# A nanobody against 3-aminobutyryl-CoA ammonia lyase, side chain by side chain

The target is 3-aminobutyryl-CoA ammonia lyase from *Acetoanaerobium sticklandii*.

Target sequence: MKSVLKIRMSAHDAHYGGGLVDGARMLQLFGDVATELLIMNDGDEGLFKAYDMVEFMAPVFAGDYIEVEGSITEQGNTSRKMIFEARKVIVPRTDINDSACDVLETPIVVCRASGTCVVPKDKQRK

Starting nanobody, numbered sequentially along the chain: EVQLVESGGGVVQPGGSLRLSCAASGFTFSESYMAWYRQAAGIERELIASIDSYGTTYYVDSVKGRFTISRDNSENTMYLQMNSLRAEDTGLYYCARIDLWRPYKKYWGQGTLVTVSS

A model of the two together, with the target as the first chain:
């Protein structure tokens, strides 16, 4: 079972110098993916309980297109362990002009994470 | 300075196998984003496979299932195992390091020639 989102980083997302997007933005997107997985699996939005690993592997800039993927790796009575990966797939080329962009020949992983979500037994609908 | 040295190219019959190596120096190899490109005569270099610092791989469709990219961080070396070789695999094979801050910029090796012919 997988969830995939594709989203473009806005200027609002980039509030550090040089147009850099906060790593926390990736965690917000992982939260959205995790919630979709819980809805598909349990019929409930559930709660994100904890990350056990988060690693920022490459910078993210305003205008980047980010593809985010997640999946459930273990299923307990109320717990759902998940893994997440965010990749940049399109980048701006402001060195060429204001509107130039490149589709990357190969996706670049920008963030990985693993964590646990929970759905209480009385809220599981599947 | 970044140095990438490819080896293992040669002449092989269709259906054969070769293993290419790329010895790397001048950067932290274990944290790098590495790739193999190939260039056939009269054609621009094309990406064929990549591998990130975690071992996550990507392959173009034309080589998927036949080629395997790998890395040995203790030896600062990237590999390309090429099986079931075809005439269209003939070309100059380049090791590349992709710049994570500006991924349109790459550091290149000199290339190693692979010839697949009867």
């Amino acid at each position: 079972m997988k969830s995939v989102l594709k989203i473009r980083m806005s200027a609002h997302d980039a509030h550090y110098g040089g147009g850099l997007v906060d790593g926390a933005r990736m965690l917000q997107l992982f939260g959205d993916v995790a919630t979709e997985l819980l809805i598909m699996n349990d019929g409930d939005e559930g709660l994100f309980k904890a990350y056990d690993m988060v690693e920022f592997m490459a910078p993210v800039f305003a205008g980047d297109y980010i593809e985010v993927e997640g999946s459930i790796t273990e299923q307990g009575n109320t717990s759902r362990k998940m893994i997440f990966e965010a990749r940049k797939v399109i980048v701006p080329r402001t060195d060429i002009n204001d509107s130039a962009c490149d589709v990357l020949e190969t996706p670049i992983v920008v963030c990985r994470a693993s964590g646990t979500c929970v759905v209480p037994k009385d809220k599981q609908r599947k | 300075e970044v140095q990438l040295v490819e080896s293992g190219g040669g002449v092989v019959q269709p259906g054969g196998s070769l293993r290419l190596s790329c010895a790397a120096s001048g950067f932290t190899f274990s944290e790098s984003y590495m790739a193999w490109y190939r260039q056939a005569a009269g054609i621009e270099r094309e990406l064929i496979a990549s591998i990130d610092s975690y071992g996550t791989t990507y392959y173009v469709d034309s080589v998927k299932g036949r080629f395997t990219i790998s890395r040995d961080n203790s030896e600062n070396t990237m590999y390309l195992q090429m099986n079931s070789l075809r005439a269209e695999d003939t070309g100059l094979y380049y090791c590349a390091r992709i710049d994570l801050w500006r991924p349109y910029k790459k550091y290149w090796g000199q290339g190693t020639l692979v010839t697949v012919s009867s």

All structures here are computer models, and their binding outcomes are predicted rather than measured.

## The tyrosines beside target T106 and P107

The first variant makes the replacement Y58H in the binder's CDR2 loop, where the tyrosine rests against target T106 and P107. The predicted binding verdict is neutral, so the starting design remains the template, the best design so far on which each variant is built. Histidine keeps the contact with T106 but not P107, suggesting that a smaller flat ring is enough.

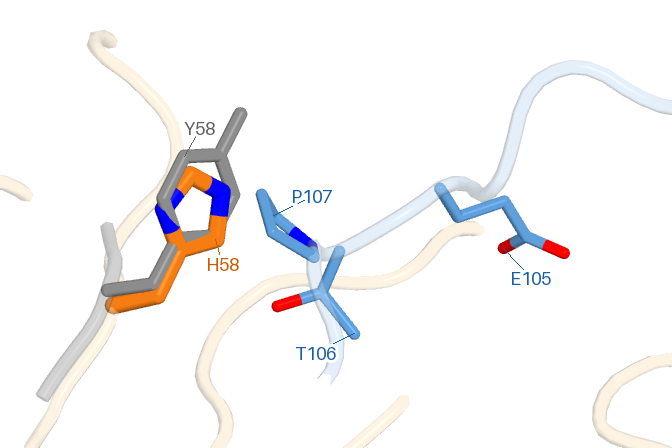
Y58H beside target E105, T106 and P107, with the old side chain in gray, the new one in orange and target residues in blue. Each close-up shows one of several predicted models, with close polar atoms joined by dashes; some don't hold up in repeat predictions, and the text doesn't count them.

Y33V shrinks a CDR1 tyrosine that lies against target T106 and I108 and hydrogen bonds to T106 and the backbone of P107. Versus the template, this variant is predicted to be a far weaker binder, and it is dropped. The model cannot place it reliably. In this template, the tyrosine's reach and hydrogen bonds may help seat the binder.

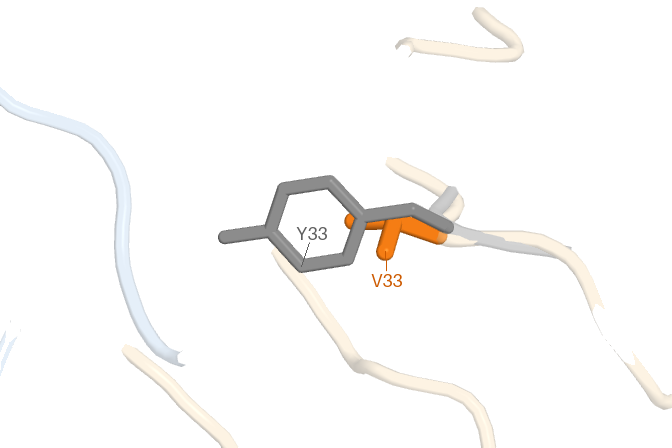
Y33V, with the old binder laid onto the new pose and no target residue close enough to draw.

Y58L puts leucine in place of the binder ring that covers target T106 and P107. The computed call: far worse, and the template stays. No dependable binding arrangement emerges. Since histidine is tolerated here, a flat ring probably matters more than hydrophobicity alone.

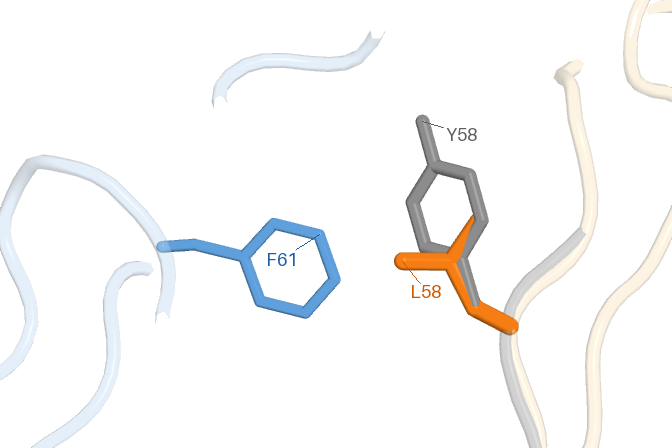
Y58L near target F61, with the old binder laid onto the new pose.

## CDR3 and the surfaces around target F61 and R93

W101Y changes the CDR3 tryptophan that sits against target P59 and F61. Predicted recognition of the target is about equal to that of the template, which is retained. Tyrosine touches the same two residues, so either aromatic side chain seems to suit this nonpolar patch. Elsewhere, the salt bridge from binder K106 to target E105 disappears with no evident net cost.

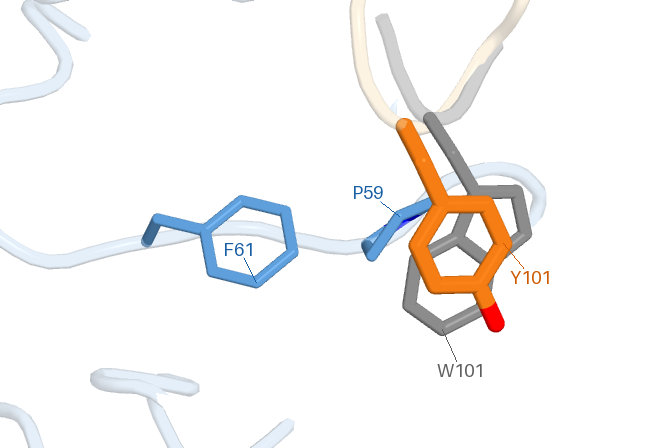
W101Y beside target P59 and F61.

D52I/W101V alters both that tryptophan and the CDR2 aspartate that forms a salt bridge with target R112. The pair leaves the binder's modelled hold on the target far looser, and it is discarded. The binder's placement becomes uncertain. Losing the charge, the ring or both could be responsible.

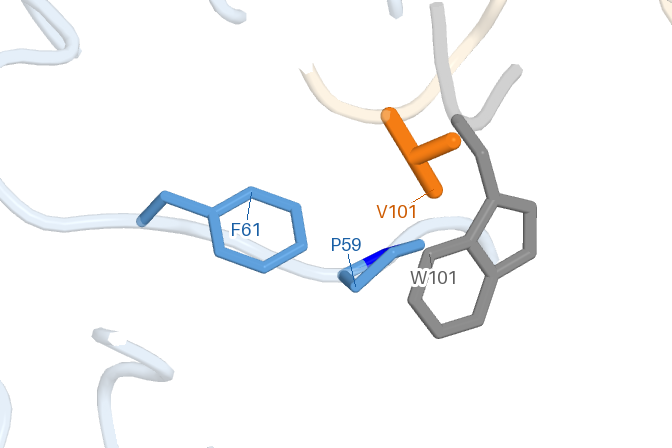
W101V with target P59 and F61.

W101L on its own sets a leucine where the binder's tryptophan meets target P59 and F61. The predicted verdict is strongly unfavorable, so tryptophan stays. There is no trustworthy interface to inspect, but the contrast with tyrosine suggests that this patch needs an aromatic face. Such faces generally stack well against proline and phenylalanine.

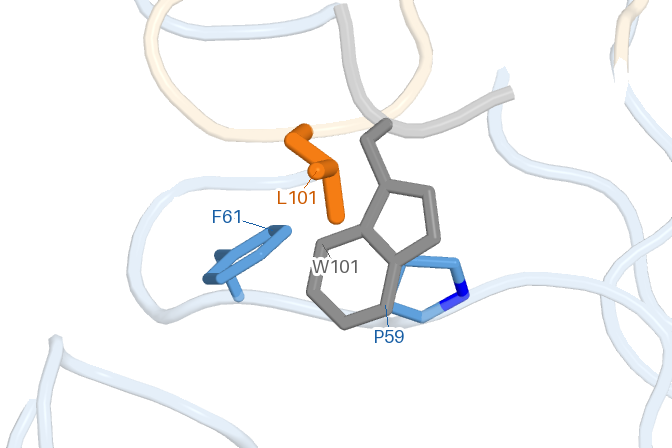
W101L with target P59 and F61.

Further along CDR3, Y104W enlarges a ring that leans on target R93 and D95. Compared with the template, this variant is expected to be the stronger binder, and it becomes the new template. Tryptophan keeps both contacts and also reaches target V91. Its broader ring probably buries more nonpolar surface while still lying along the arginine.

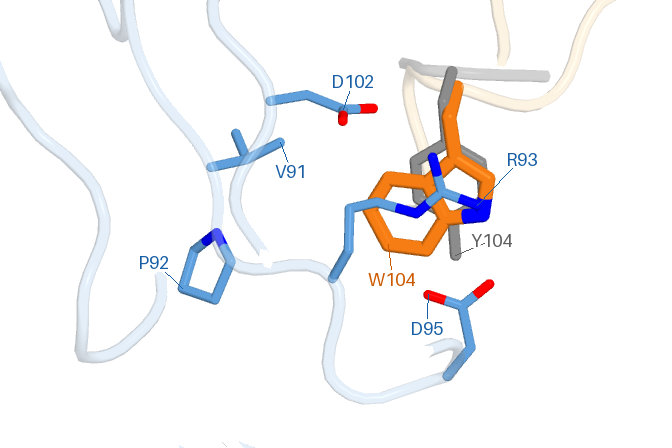
Y104W among target V91, P92, R93, D95 and D102.

## CDR2, CDR1 and the strands carrying target E55 and R112

T56S removes a methyl group from a CDR2 residue that hydrogen bonds to target R112. The call on predicted binding: better, and serine joins the template. The bond to R112 survives, while binder Y33 loses its hydrogen bond and packing with target T106. These contacts do not explain the gain, though a smaller side chain may fit more easily.

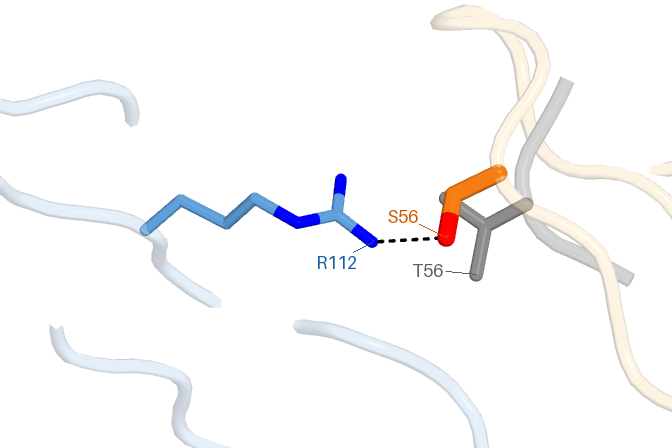
T56S beside target R112.

S53V adds a branched, nonpolar side chain where the binder's serine only grazes target M57. In this variant, modelled recognition is poorer than in the template, so serine stays. Valine makes no more of M57 than serine does. Meanwhile, binder L100 shifts from target A58 to I108, and binder W104 loses target D95, so the cost may be indirect.

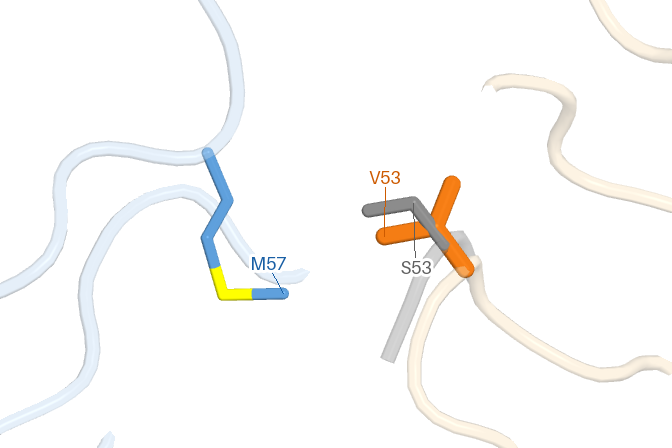
S53V beside target M57.

Y33V/Y54Q replaces two binder tyrosines. In the current template, Y33 touches target I108 and hydrogen bonds to the backbone of P107 and V109, while Y54 lies against target E55 and M57 and hydrogen bonds to E55. The pair leaves the predicted hold tighter and becomes the template.

Binder Q54 hydrogen bonds to both target E55 and R112 while still touching M57. Binder V33 merely brushes target I108, and binder W101 gains a contact with target L20. Glutamine's amide can both donate and accept hydrogen bonds, which plausibly suits a spot between opposite charges, but neither replacement can take sole credit. Y33V alone fares badly in the starting design, so its effect apparently depends on the residues around it.

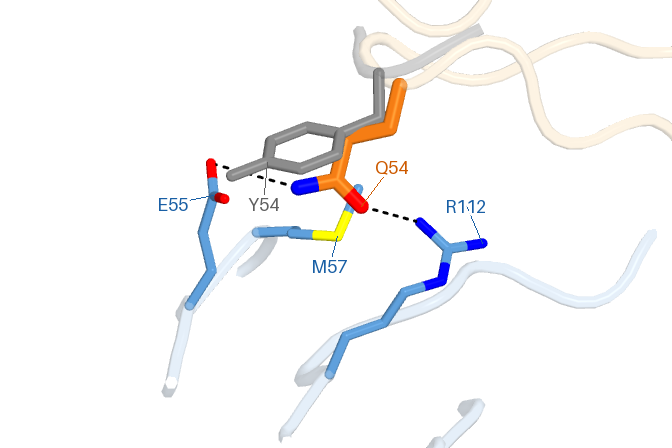
Y54Q with target E55, M57 and R112.

## Across the CDR2 and CDR3 contacts

S56E/W104K puts charges at two binder sites: the serine bonded to target R112 and the tryptophan covering target V91, R93 and D95. Here the computed binding verdict is strongly unfavorable, and the template is unchanged. The model finds no convincing way to seat this variant. Lysine lacks a ring and may be repelled by R93, while glutamate may be too long for its site, but the two effects cannot be separated.

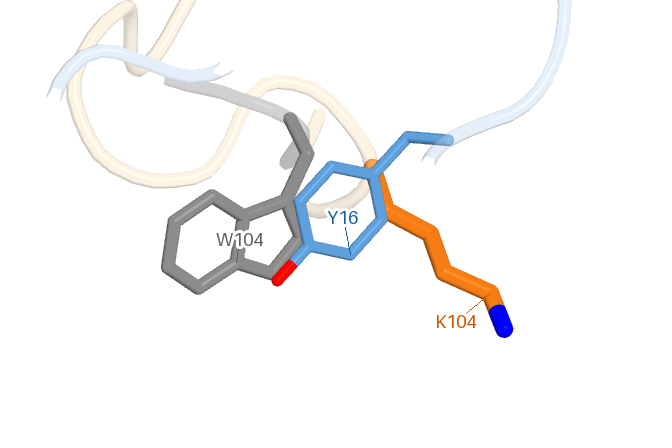
W104K near target Y16, with the old binder laid onto the new pose.

V33Y/Q54R restores tyrosine where the binder's valine skims target I108, and puts arginine in place of the glutamine linking target E55 and R112. Versus the template, this is predicted to be about as good a binder, and it is not adopted. Binder Y33 again meets target I108 and bonds to the P107 backbone, while binder R54 forms a salt bridge with target E55 and touches M57. These gains may offset the loss of glutamine's bond to R112 and of a contact between binder I98 and target I108.

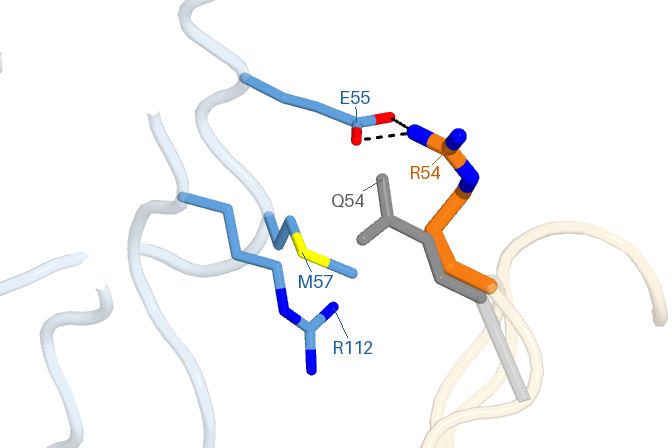
Q54R with target E55, M57 and R112.

S53V comes up again on the current template, where the binder's serine still has only a glancing contact with target M57. The computed call: worse, and serine is kept. Valine hardly engages M57, and binder L100 again picks up target I108. Binder I98, W101 and P103 lose their contacts with target I108, L20 and V91, respectively. In both backgrounds, then, valine here seems to disturb how CDR3 sits.

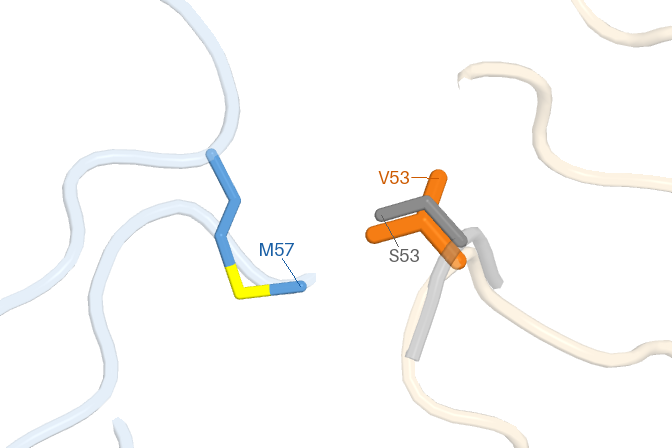
S53V next to target M57.

Q54H/W104Y changes the binder glutamine that bonds to target E55 and R112, along with the tryptophan over target V91, R93 and D95. Predicted recognition is far poorer than in the template, and the variant is set aside. Its position on the target is unresolved. Undoing Y104W may contribute, but tyrosine there is compatible with the starting interface, so histidine or the combination probably matters too.

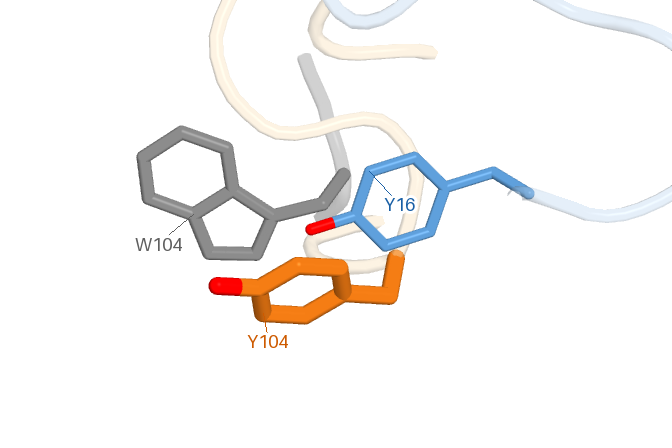
W104Y near target Y16, with the old binder laid onto the new pose.

Q54F/Y58H replaces the same hydrogen-bonding glutamine and the binder tyrosine against target T106 and P107. This leaves the modelled hold looser, so the template stands. Binder H58 keeps both of tyrosine's contacts, and F54 touches target E55 and M57 without hydrogen bonding. Binder I98 and L100 also lose target I108 and A58, respectively. Y58H is neutral in the starting design, which points to the missing polar bonds at position 54, though this variant does not isolate them.

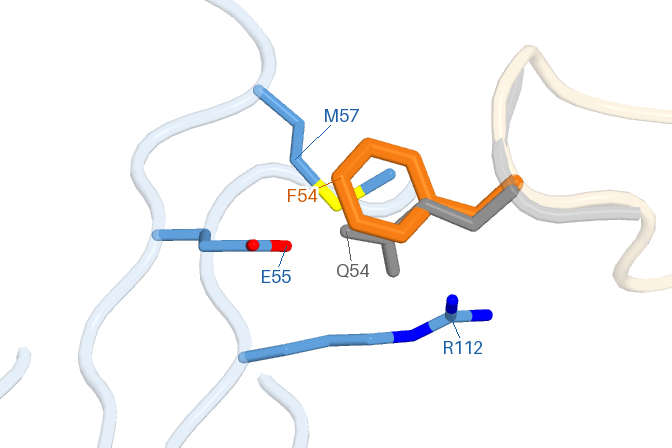
Q54F with target E55, M57 and R112.

In CDR3, I98N/K106H changes an isoleucine in contact with target I108 and a lysine paired with target E105. The verdict on predicted binding is strongly unfavorable, and neither replacement is kept. The modelled complex is too uncertain to read. Asparagine is a poor partner for a nonpolar side chain and histidine is mostly uncharged at neutral pH, so either could be at fault.

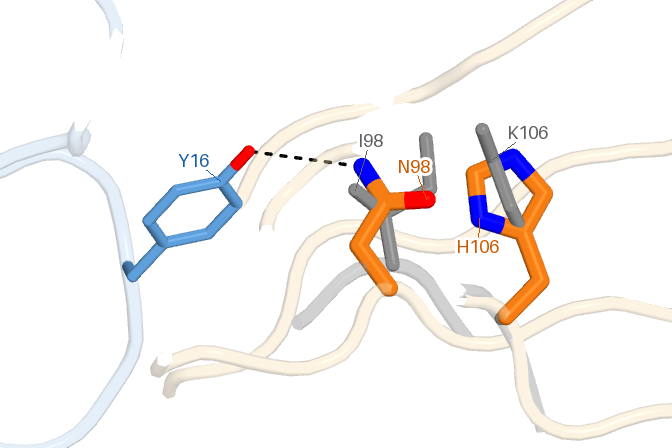
I98N/K106H with target Y16, with the old binder laid onto the new pose.

D52F puts phenylalanine in place of the CDR2 aspartate that touches target M57 and forms a salt bridge with R112. Against the template, this variant is expected to be a far weaker binder, so aspartate stays. No reliable placement is found. Both variants that make this position hydrophobic fare badly, which suggests that a compact negative charge beside R112 matters.

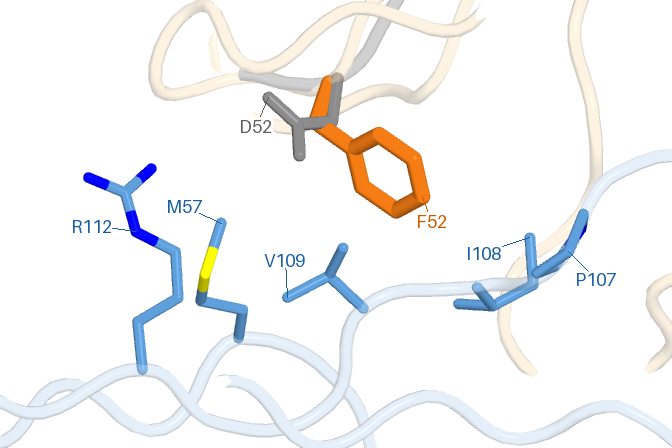
D52F among target M57, P107, I108, V109 and R112.

## The whole interface

The best design overall is Y33V/Y54Q/T56S/Y104W. It is predicted to bind far better than the starting nanobody, with moderate confidence in its modelled interface.

Final sequence: EVQLVESGGGVVQPGGSLRLSCAASGFTFSESVMAWYRQAAGIERELIASIDSQGSTYYVDSVKGRFTISRDNSENTMYLQMNSLRAEDTGLYYCARIDLWRPWKKYWGQGTLVTVSS

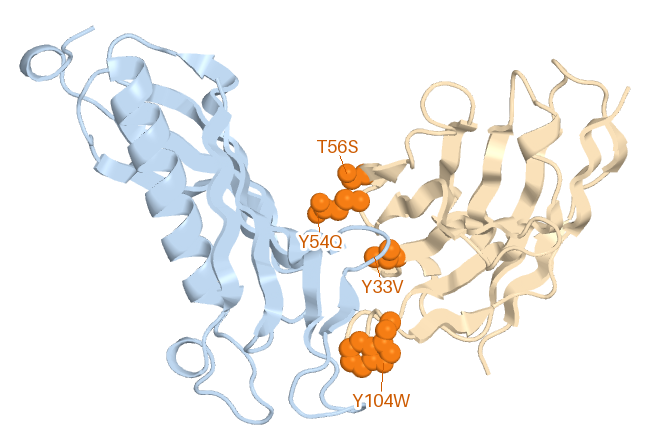
The final complex, with the target in pale blue, the binder in pale orange and the side chains that differ from the start as orange spheres.

The predictions favor aromatic rings at three binder positions: tryptophan or tyrosine at 101 against target P59 and F61, tryptophan at 104 across target V91, R93 and D95, and tyrosine or histidine at 58 beside target T106. Leucine is a poor substitute at both 58 and 101.

Around target E55 and R112, they favor a polar CDR2, with aspartate at 52, serine at 56 and glutamine at 54. That glutamine comes paired with valine at 33, and arginine at 54 with tyrosine at 33 does about as well. Binder Y37, L47 and S50 meet target E105 and T106, and binder L100 and P103 add nonpolar contacts, though alternatives at these positions are untested.

The predictions also favor keeping binder I98 against target I108 and binder K106 opposite target E105, on the evidence of their joint replacement. They argue against valine at 53, hydrophobic residues at 52, the charged pair S56E/W104K, and shrinking Y33 in an otherwise unchanged starting design.